An exposed helical surface that mixes charged side chains with small nonpolar patches poses an awkward chemical problem: a binder must cover the patches while offering the charges something in return for the water they lose. Our target, an LprI-like (lysozyme inhibitor) N-terminal domain-containing protein from Sphingomonas, presents such a surface, rich in arginine.

Target sequence: MIALVLMLAAGNCGDKPNQTAMTMCQRAVASAADVEMNQVWRRVRAVMQAADRSASSKPAKAGNVAALLASQRTWLTFRDAECRIESYEWRGGSMQPFTENQCLTQVTRSRTQQLREMLSWQR

Starting minibinder, 82 residues: MPDFEFPVTVDRETAERFAEFLRREYPDSRLIRRYVRELEEEIRETPENEPIYFVAEVGSEEDAERLYEAVERFREEDRREQ

Predicted structure:
Amino acid sequence: MIALVLMLAAGNCGDKPNQTAMTMCQRAVASAADVEMNQVWRRVRAVMQAADRSASSKPAKAGNVAALLASQRTWLTFRDAECRIESYEWRGGSMQPFTENQCLTQVTRSRTQQLREMLSWQR
Amino acid sequence: MPDFEFPVTVDRETAERFAEFLRREYPDSRLIRRYVRELEEEIRETPENEPIYFVAEVGSEEDAERLYEAVERFREEDRREQ
């Protein structure tokens, strides 16, 4: 299922016959990156919840989920703002949405790597 | 059967604006109305400080493309308002 969507969307979206097709292609690629991020996110959140349960007798070690959630909320704001300003290379033009979706793809993949790194903290 | 998923990860305020946009712009689309109901339920069930992660299963590539188009229309309107 995810692999099929990735195959349809993972081709070179710049090779599509028009800018609307390019944008829709890249939107699907960004959505696939979002799916992968959330798969990793769920695992990280579970690890941080376990850390909080283990800290029930050690208040100074609590708050792991709260910090993780604050980090993710701030990152979502960054994602949208960063990709908005990067799209301004093509501001007002028909390439703007495609460029914005390219940025969303890359920033989301980078976040997924950061989240994966957090899994190694508990091992 | 559901070979396609349509994910959305956004903060709560954006999710609420998106749901309102879809209700306003697609009042007669059965696909979009179903999506809006499911999205609004996810918003209610998500704790206040957690990001909204919502995945709709769709039965065809055509339906997935329609949802992608709706997202892009929302982003276009949101871009003009900022």

All structures and binding effects here are computed predictions, not experimental measurements. Each step mutates the running best, initially the starting design, and only mutations from a step that improves on it carry forward.

Problem: Rate the binder mutations Val10Phe and Glu72Trp together: do they help, hurt, or prove neutral?

Solution: Neutral, by prediction, so neither is kept. Glu72, on the binder's third helix, lies against target Thr23, Met24 and Arg27 and hydrogen-bonds to Asn101. Tryptophan rests on target Gln96 and Pro97 instead, and the pose shifts. Position 10, on the first strand, only grazes the target either way. The new contacts may offset the lost ones.

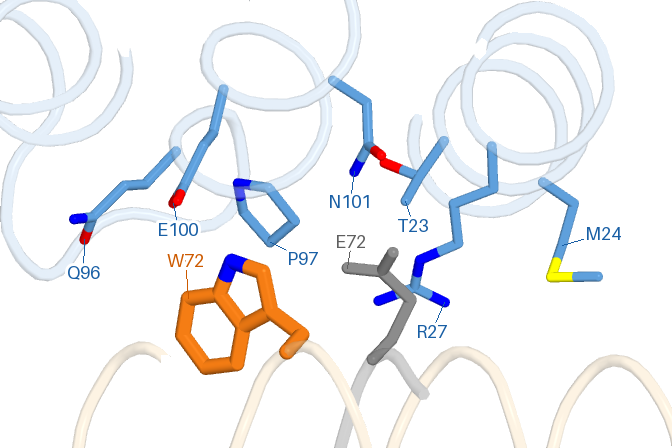
Glu72Trp, with the old side chain gray, the new one orange, and target residues including Arg27, Gln96 and Pro97 blue. In every panel, a dashed line is a polar contact in that particular model; the text counts only contacts that most of the models share.

Problem: Does Pro7Tyr with Arg79Glu strengthen or weaken the complex?

Solution: It weakens the predicted complex. Binder Pro7, on the first strand, fits against target Ser31, Asp34 and Val35, while binder Arg79, on the third helix, forms a salt bridge with target Glu100. The variant cannot be placed reliably; crowding at position 7 and charge reversal at 79 are both plausible causes.

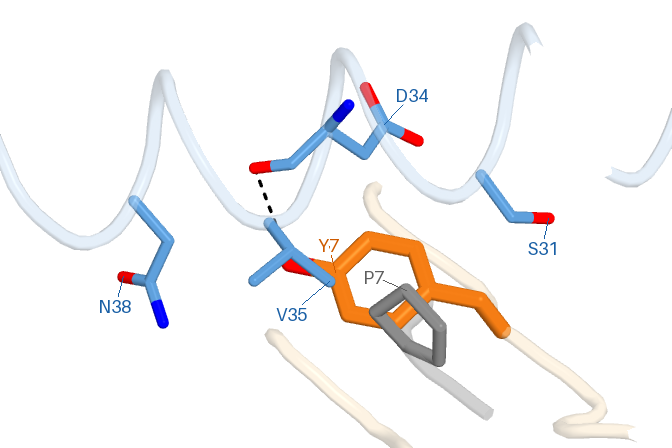
Pro7Tyr beside target Ser31, Asp34, Val35 and Asn38.

Problem: Sort Glu5Ala with Glu50Ser into one of three bins: stronger binder, weaker binder, or no change.

Solution: Weaker binder, by a large predicted margin. Binder Glu5 only brushes target Val35, but Glu50, in a loop, pairs with target Arg45 and leans on Leu69. Serine is too short and uncharged to do the same. That is the likelier loss, though the mutations come together and yield no dependable structure.

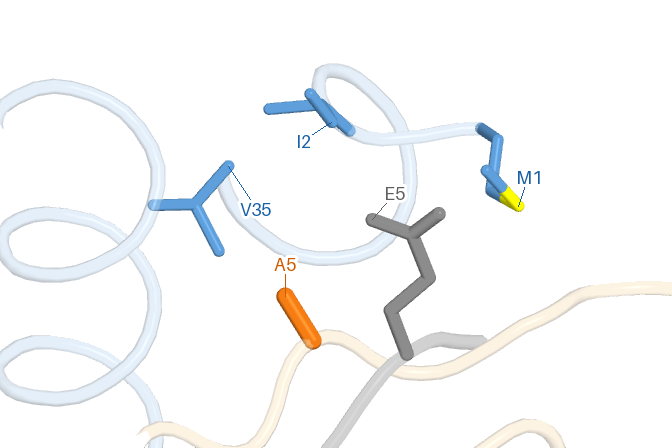
Glu5Ala, overlaid on the running best's pose, near target Met1, Ile2 and Val35.

Problem: Does Asp78Leu leave the design binding better or worse than the running best?

Solution: Far worse, as modelled. Asp78, on the binder's third helix, scarcely reaches target Arg84, and the variant has no well-defined placement. So light a contact does not explain the drop, although negative charge may matter near this arginine-rich face.

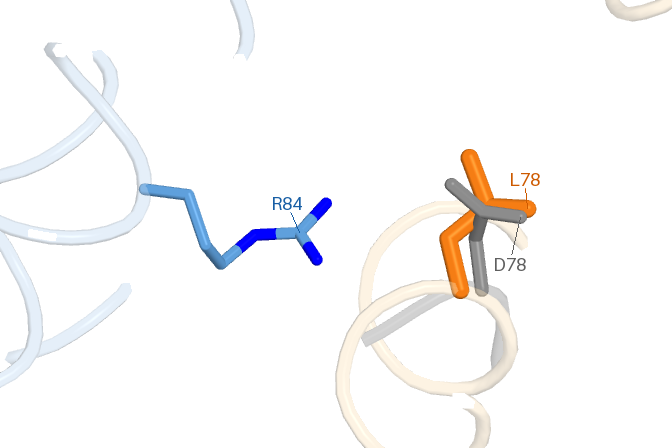
Asp78Leu beside target Arg84.

Problem: True or false: the Thr9Ser variant binds less tightly than the running best.

Solution: False; predicted binding is roughly equal, and threonine stays. On the binder's first strand, Thr9 hydrogen-bonds to target Asp34 and Asn38, touches Met37 and Leu76, and makes a backbone hydrogen bond with target Arg79. Serine, lacking the methyl group, keeps only the Asp34 and Arg79 bonds, suggesting that these matter most.

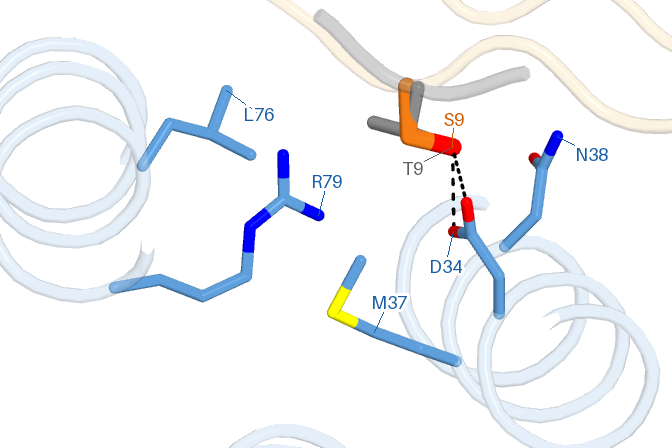
Thr9Ser among target Asp34, Met37, Asn38, Leu76 and Arg79.

Problem: Which better describes Phe4Tyr with Arg79Lys: a stronger binder than the running best, or a weaker one?

Solution: A much weaker one in the prediction, with no settled binding geometry. Binder Phe4, on the first strand, has no consistent target contact, and lysine preserves the charge that binder Arg79 offers target Glu100. Arginine's longer reach may matter, or the added hydroxyl may be unwelcome; the contacts cannot decide.

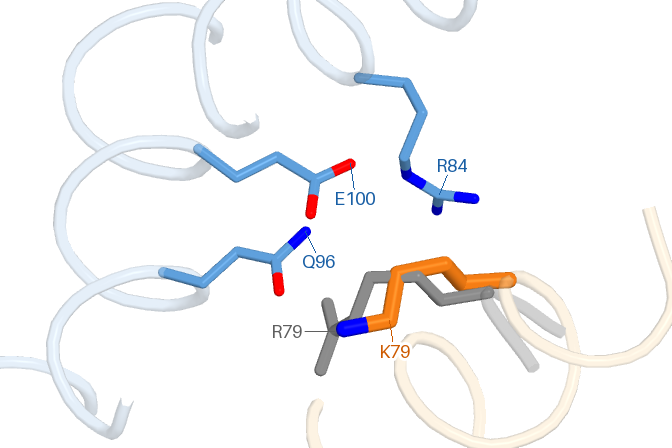
Arg79Lys, overlaid on the running best's pose, near target Arg84, Gln96 and Glu100.

Problem: Rate the pairing of Asn49Asp and Tyr68Lys: helps, hurts, or neutral?

Solution: It hurts predicted binding badly and leaves the pose uncertain. Binder Asn49, in a loop, makes a backbone hydrogen bond with target Arg73, and Tyr68, on the third helix, covers target Arg27 and Ala28. Lysine would replace that ring with a positive charge beside an arginine, a possible source of repulsion.

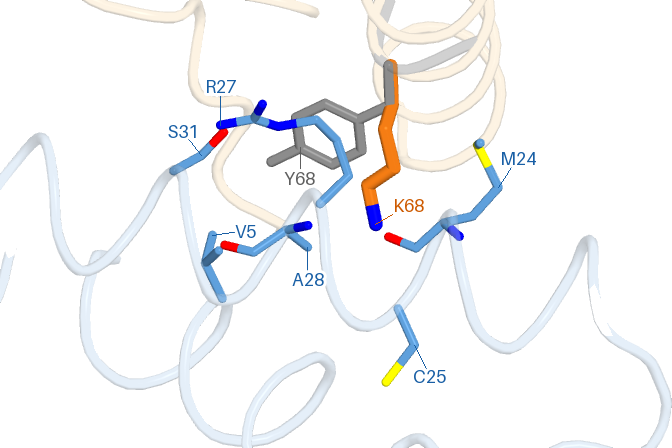
Tyr68Lys, overlaid on the running best's pose, near target Met24, Arg27 and Ala28.

Problem: Does Arg79Pro strengthen or weaken the complex?

Solution: It weakens the modelled complex, and no clear docking emerges. Proline cannot reproduce binder Arg79's salt bridge to target Glu100 or its long contact surface for target Arg84. Lacking a backbone amide hydrogen, it may also fray the end of the helix.

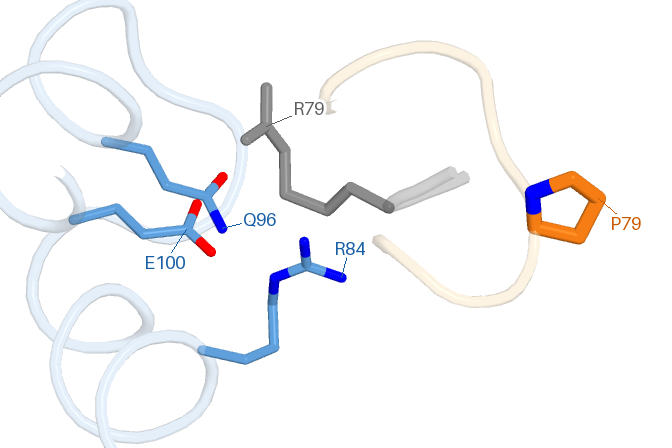
Arg79Pro, overlaid on the running best's pose, near target Arg84, Gln96 and Glu100.

Problem: Where does Glu50Tyr with Arg75Ala belong: stronger binder, weaker binder, or no change?

Solution: A far weaker binder is predicted. The mutations remove the binder's side of two salt bridges, Glu50 to target Arg45 and, on the third helix, Arg75 to target Glu100. Either loss could be responsible, and there is no trustworthy pose to inspect.

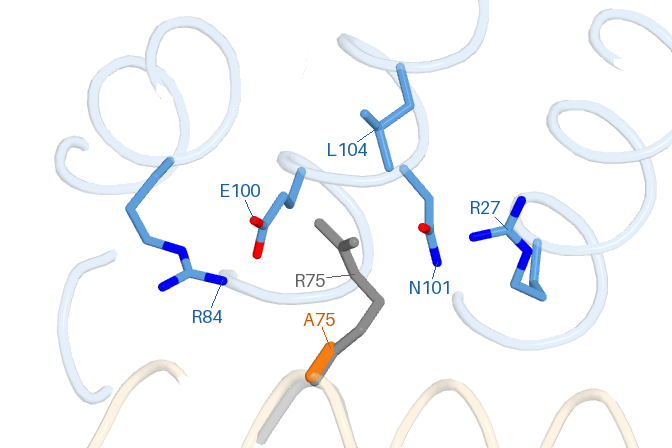
Arg75Ala, overlaid on the running best's pose, near target Arg27, Arg84 and Glu100.

Problem: Tell me whether Asn49Asp alone leaves binding better or worse than in the running best.

Solution: Better, as computed, and this becomes the running best. The backbone hydrogen bond to target Arg73 is unchanged, so the gain may come from longer-range attraction between the new carboxylate and that arginine. In hindsight, Tyr68Lys looks like the harmful half of the earlier pair.

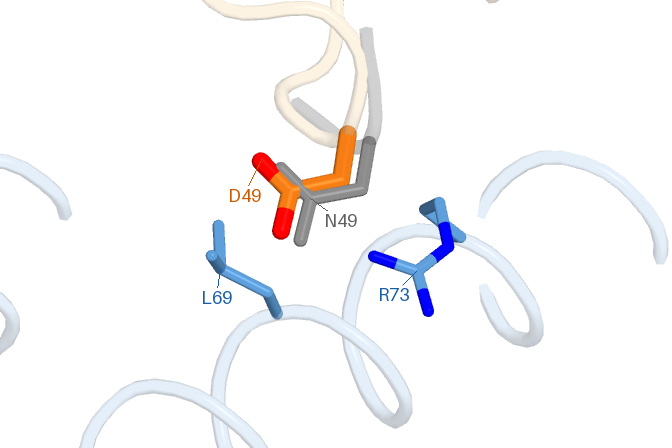
Asn49Asp beside target Leu69 and Arg73.

Problem: True or false: the variant with Glu5Asp and Glu69Ser binds less tightly than the running best.

Solution: True, it is expected to bind less tightly. Binder position 5 has no lasting target contact before or after, and position 69, on the third helix, only skims target Met24. Both side chains get shorter, but the contacts do not explain the decline.

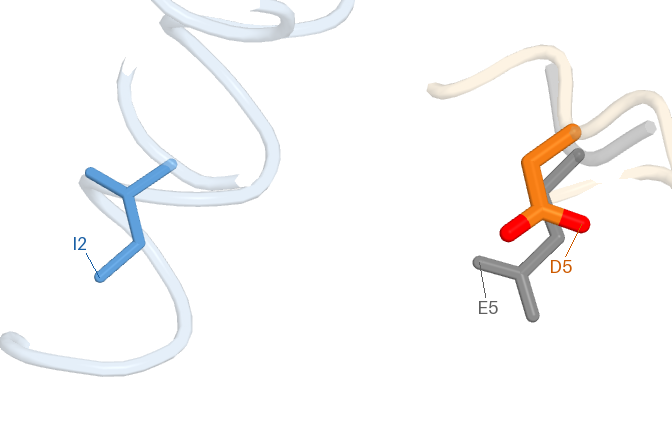
Glu5Asp near target Ile2.

Problem: Is the Phe4Asp variant a stronger binder than the running best, or a weaker one?

Solution: A far weaker one, by prediction, with no reliable placement. In the running best, binder Phe4 rests against target Val5. A small, charged aspartate is a poor partner for valine, and removing the ring might also loosen the binder's own fold.

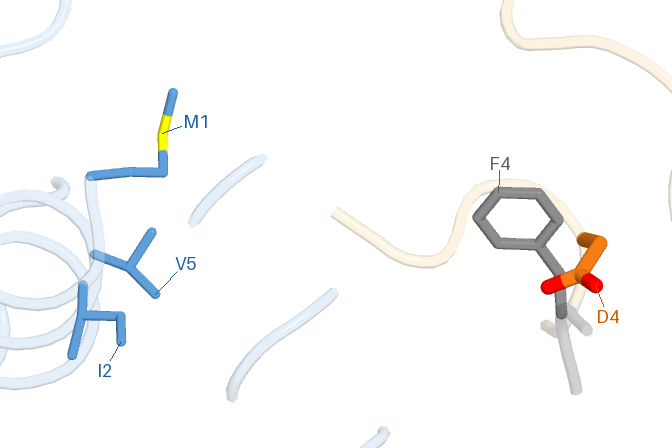
Phe4Asp near target Met1, Ile2 and Val5.

Problem: Rate Tyr53Pro with Glu72Lys: helps, hurts, or neutral?

Solution: Hurts, severely, in a prediction that leaves the pose unresolved. Tyr53, on the binder's second strand, lies against target Asn38, and binder Glu72 forms a salt bridge with target Arg27 in the running best. Proline may disrupt the strand, while lysine would turn attraction into repulsion.

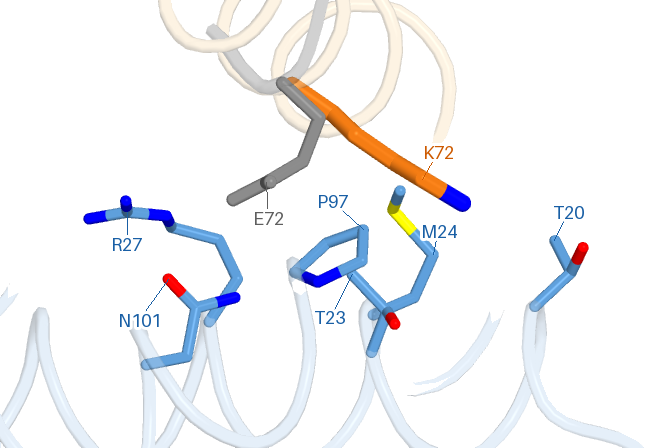
Glu72Lys, overlaid on the running best's pose, near target Thr23, Met24, Arg27 and Asn101.

Problem: Does Glu50Trp with Arg79Glu strengthen or weaken the complex?

Solution: It greatly weakens the computed complex, which has no convincing arrangement. Tryptophan gives up binder Glu50's salt bridge to target Arg45, and glutamate at 79 would face the like-charged target Glu100. Every replacement of Glu50 so far accompanies a large drop, though always alongside another mutation.

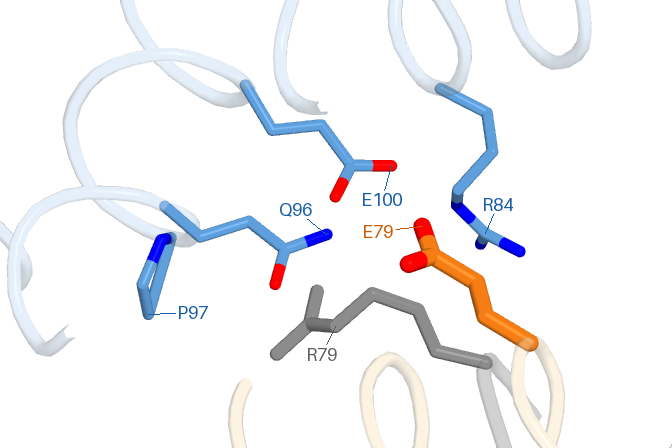
Arg79Glu, overlaid on the running best's pose, near target Arg84, Gln96, Pro97 and Glu100.

Problem: Sort Pro7Gly with Val71Ile: stronger binder, weaker binder, or no change?

Solution: Stronger binder, as predicted, and both mutations join Asn49Asp in the running best. Gly7 trades proline's contacts with target Ser31 and Val35 for a backbone hydrogen bond to Ser31, perhaps because glycine has the amide hydrogen that proline lacks. Ile71, on the third helix, meets target Arg27 as valine does.

Elsewhere, binder Glu5 settles against target Val35, and binder Tyr53 gains contact with target Trp41 and a hydrogen bond to Gln72, while binder Thr9 lets go of target Asn38 and Leu76. The strands may seat better, but neither mutation can claim sole credit.

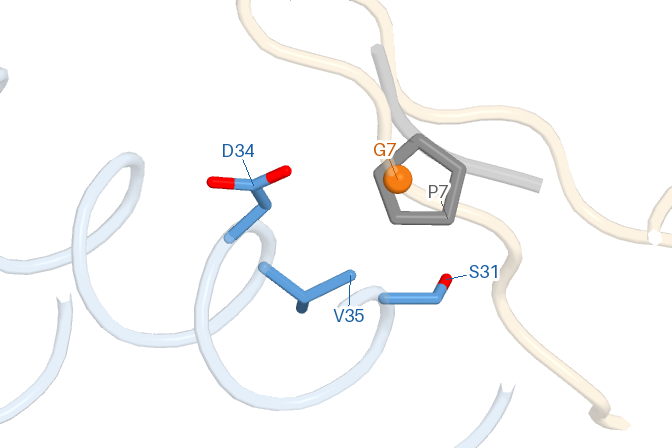
Pro7Gly beside target Ser31, Asp34 and Val35.

Problem: Tell me whether Phe6Ile with Tyr68Leu leaves binding better or worse than in the running best.

Solution: Better in the model, so both carry forward. Binder position 6, on the first strand, stays at the fringe of target Ser31 and Val35. Leu68 covers target Arg27 and Ala28 as tyrosine does, so a ring seems unnecessary there. No new contact explains the gain, though leucine's preference for helices and isoleucine's for strands may contribute.

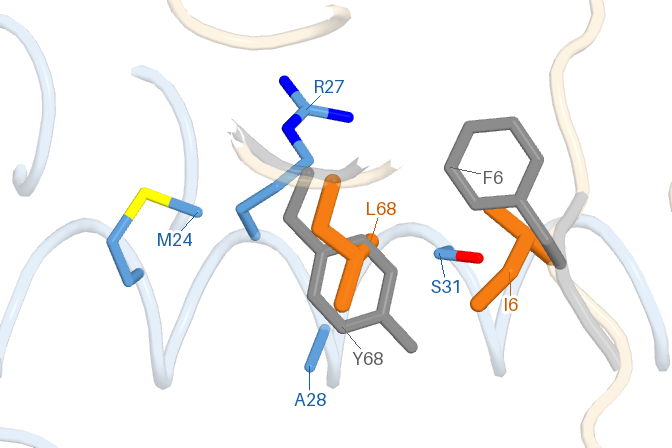
Tyr68Leu and Phe6Ile with target Met24, Arg27, Ala28 and Ser31.

Problem: True or false: the Glu72Ala variant binds less tightly than the running best.

Solution: True, according to the prediction. Alanine touches target Arg27 but loses glutamate's salt bridge to it, the hydrogen bond to target Asn101, and the contacts with Thr23 and Met24. Since tryptophan is tolerated in an earlier pair, the trouble may be losing these interactions with too little side chain to form others.

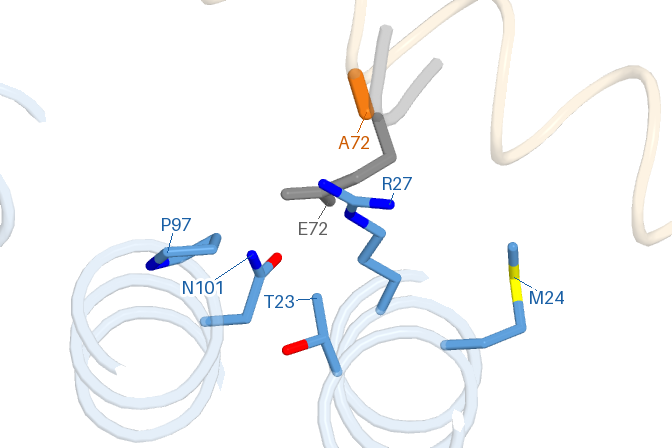
Glu72Ala among target Thr23, Met24, Arg27, Pro97 and Asn101.

Problem: Which better describes Tyr53Arg with Glu72Met: a stronger binder than the running best, or a weaker one?

Solution: A much weaker one, as modelled. Binder Arg53 still meets target Asn38, but loses Trp41 and Gln72 and brings positive charge close to target Arg42. Binder Met72 lies along target Thr23, Met24 and Arg27 without glutamate's salt bridge or hydrogen bond. Both mutations plausibly contribute.

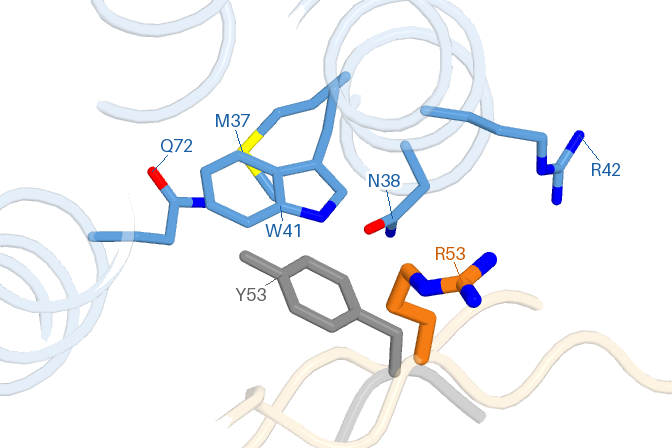
Tyr53Arg among target Asn38, Trp41, Arg42 and Gln72.

Problem: Rate Gly7Tyr: helps, hurts, or neutral?

Solution: Hurts, with a large predicted loss. Tyrosine keeps the backbone bond to target Ser31 and adds contacts with Asp34, Val35 and Asn38. However, binder Thr9 loses its side-chain hydrogen bond to target Asp34, gaining a backbone one, and binder Glu5 and Val55 both leave target Val35. The ring seems to make its contacts at its neighbours' expense.

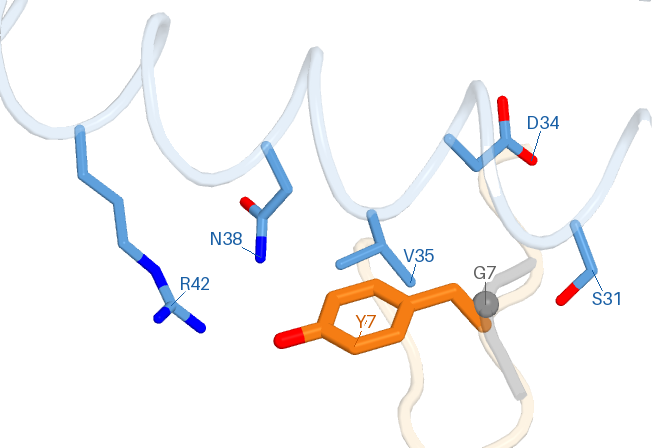
Gly7Tyr beside target Ser31, Asp34, Val35, Asn38 and Arg42.

The best design overall carries Phe6Ile, Pro7Gly, Asn49Asp, Tyr68Leu and Val71Ile. It is predicted to bind far better than the start, through a confidently modelled interface.

Its sequence: MPDFEIGVTVDRETAERFAEFLRREYPDSRLIRRYVRELEEEIRETPEDEPIYFVAEVGSEEDAERLLEAIERFREEDRREQ

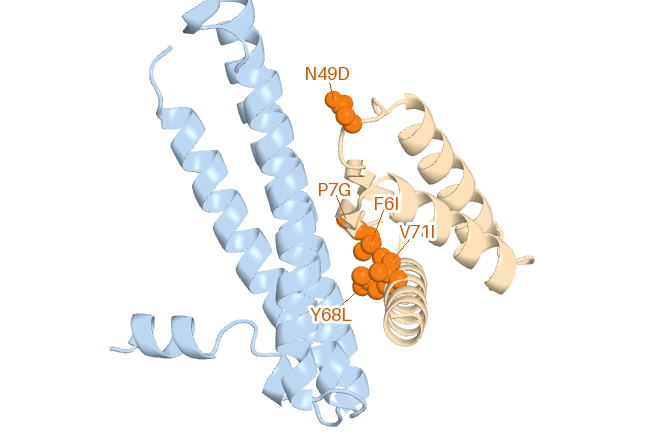
The final complex, with the target pale blue, the binder pale orange, and side chains that differ from the start as orange spheres.

Along the binder's strands, the predictions favor a close fit: glycine at 7 for a backbone bond to target Ser31, a small hydroxyl side chain at 9 for target Asp34, and tyrosine at 53 for target Asn38, Trp41 and Gln72. In the loop they favor acids, with Asp49 near target Arg73 and Glu50 paired with target Arg45.

On the third helix, they favor aliphatic side chains at 68 and 71 against target Arg27, and glutamate at 72 for target Arg27 and Asn101. They also favor keeping binder Phe4, Arg75, Asp78 and Arg79, although the final contacts explain these less well. The evidence for positions 50, 53, 68, 71 and 75 comes from paired mutations and is less certain.

The predictions disfavor a bulky ring at 7, proline at 53 or 79, stripping away salt bridges without replacement contacts, and new positive charge at 53, 68 or 72, where the binder faces the target's arginines.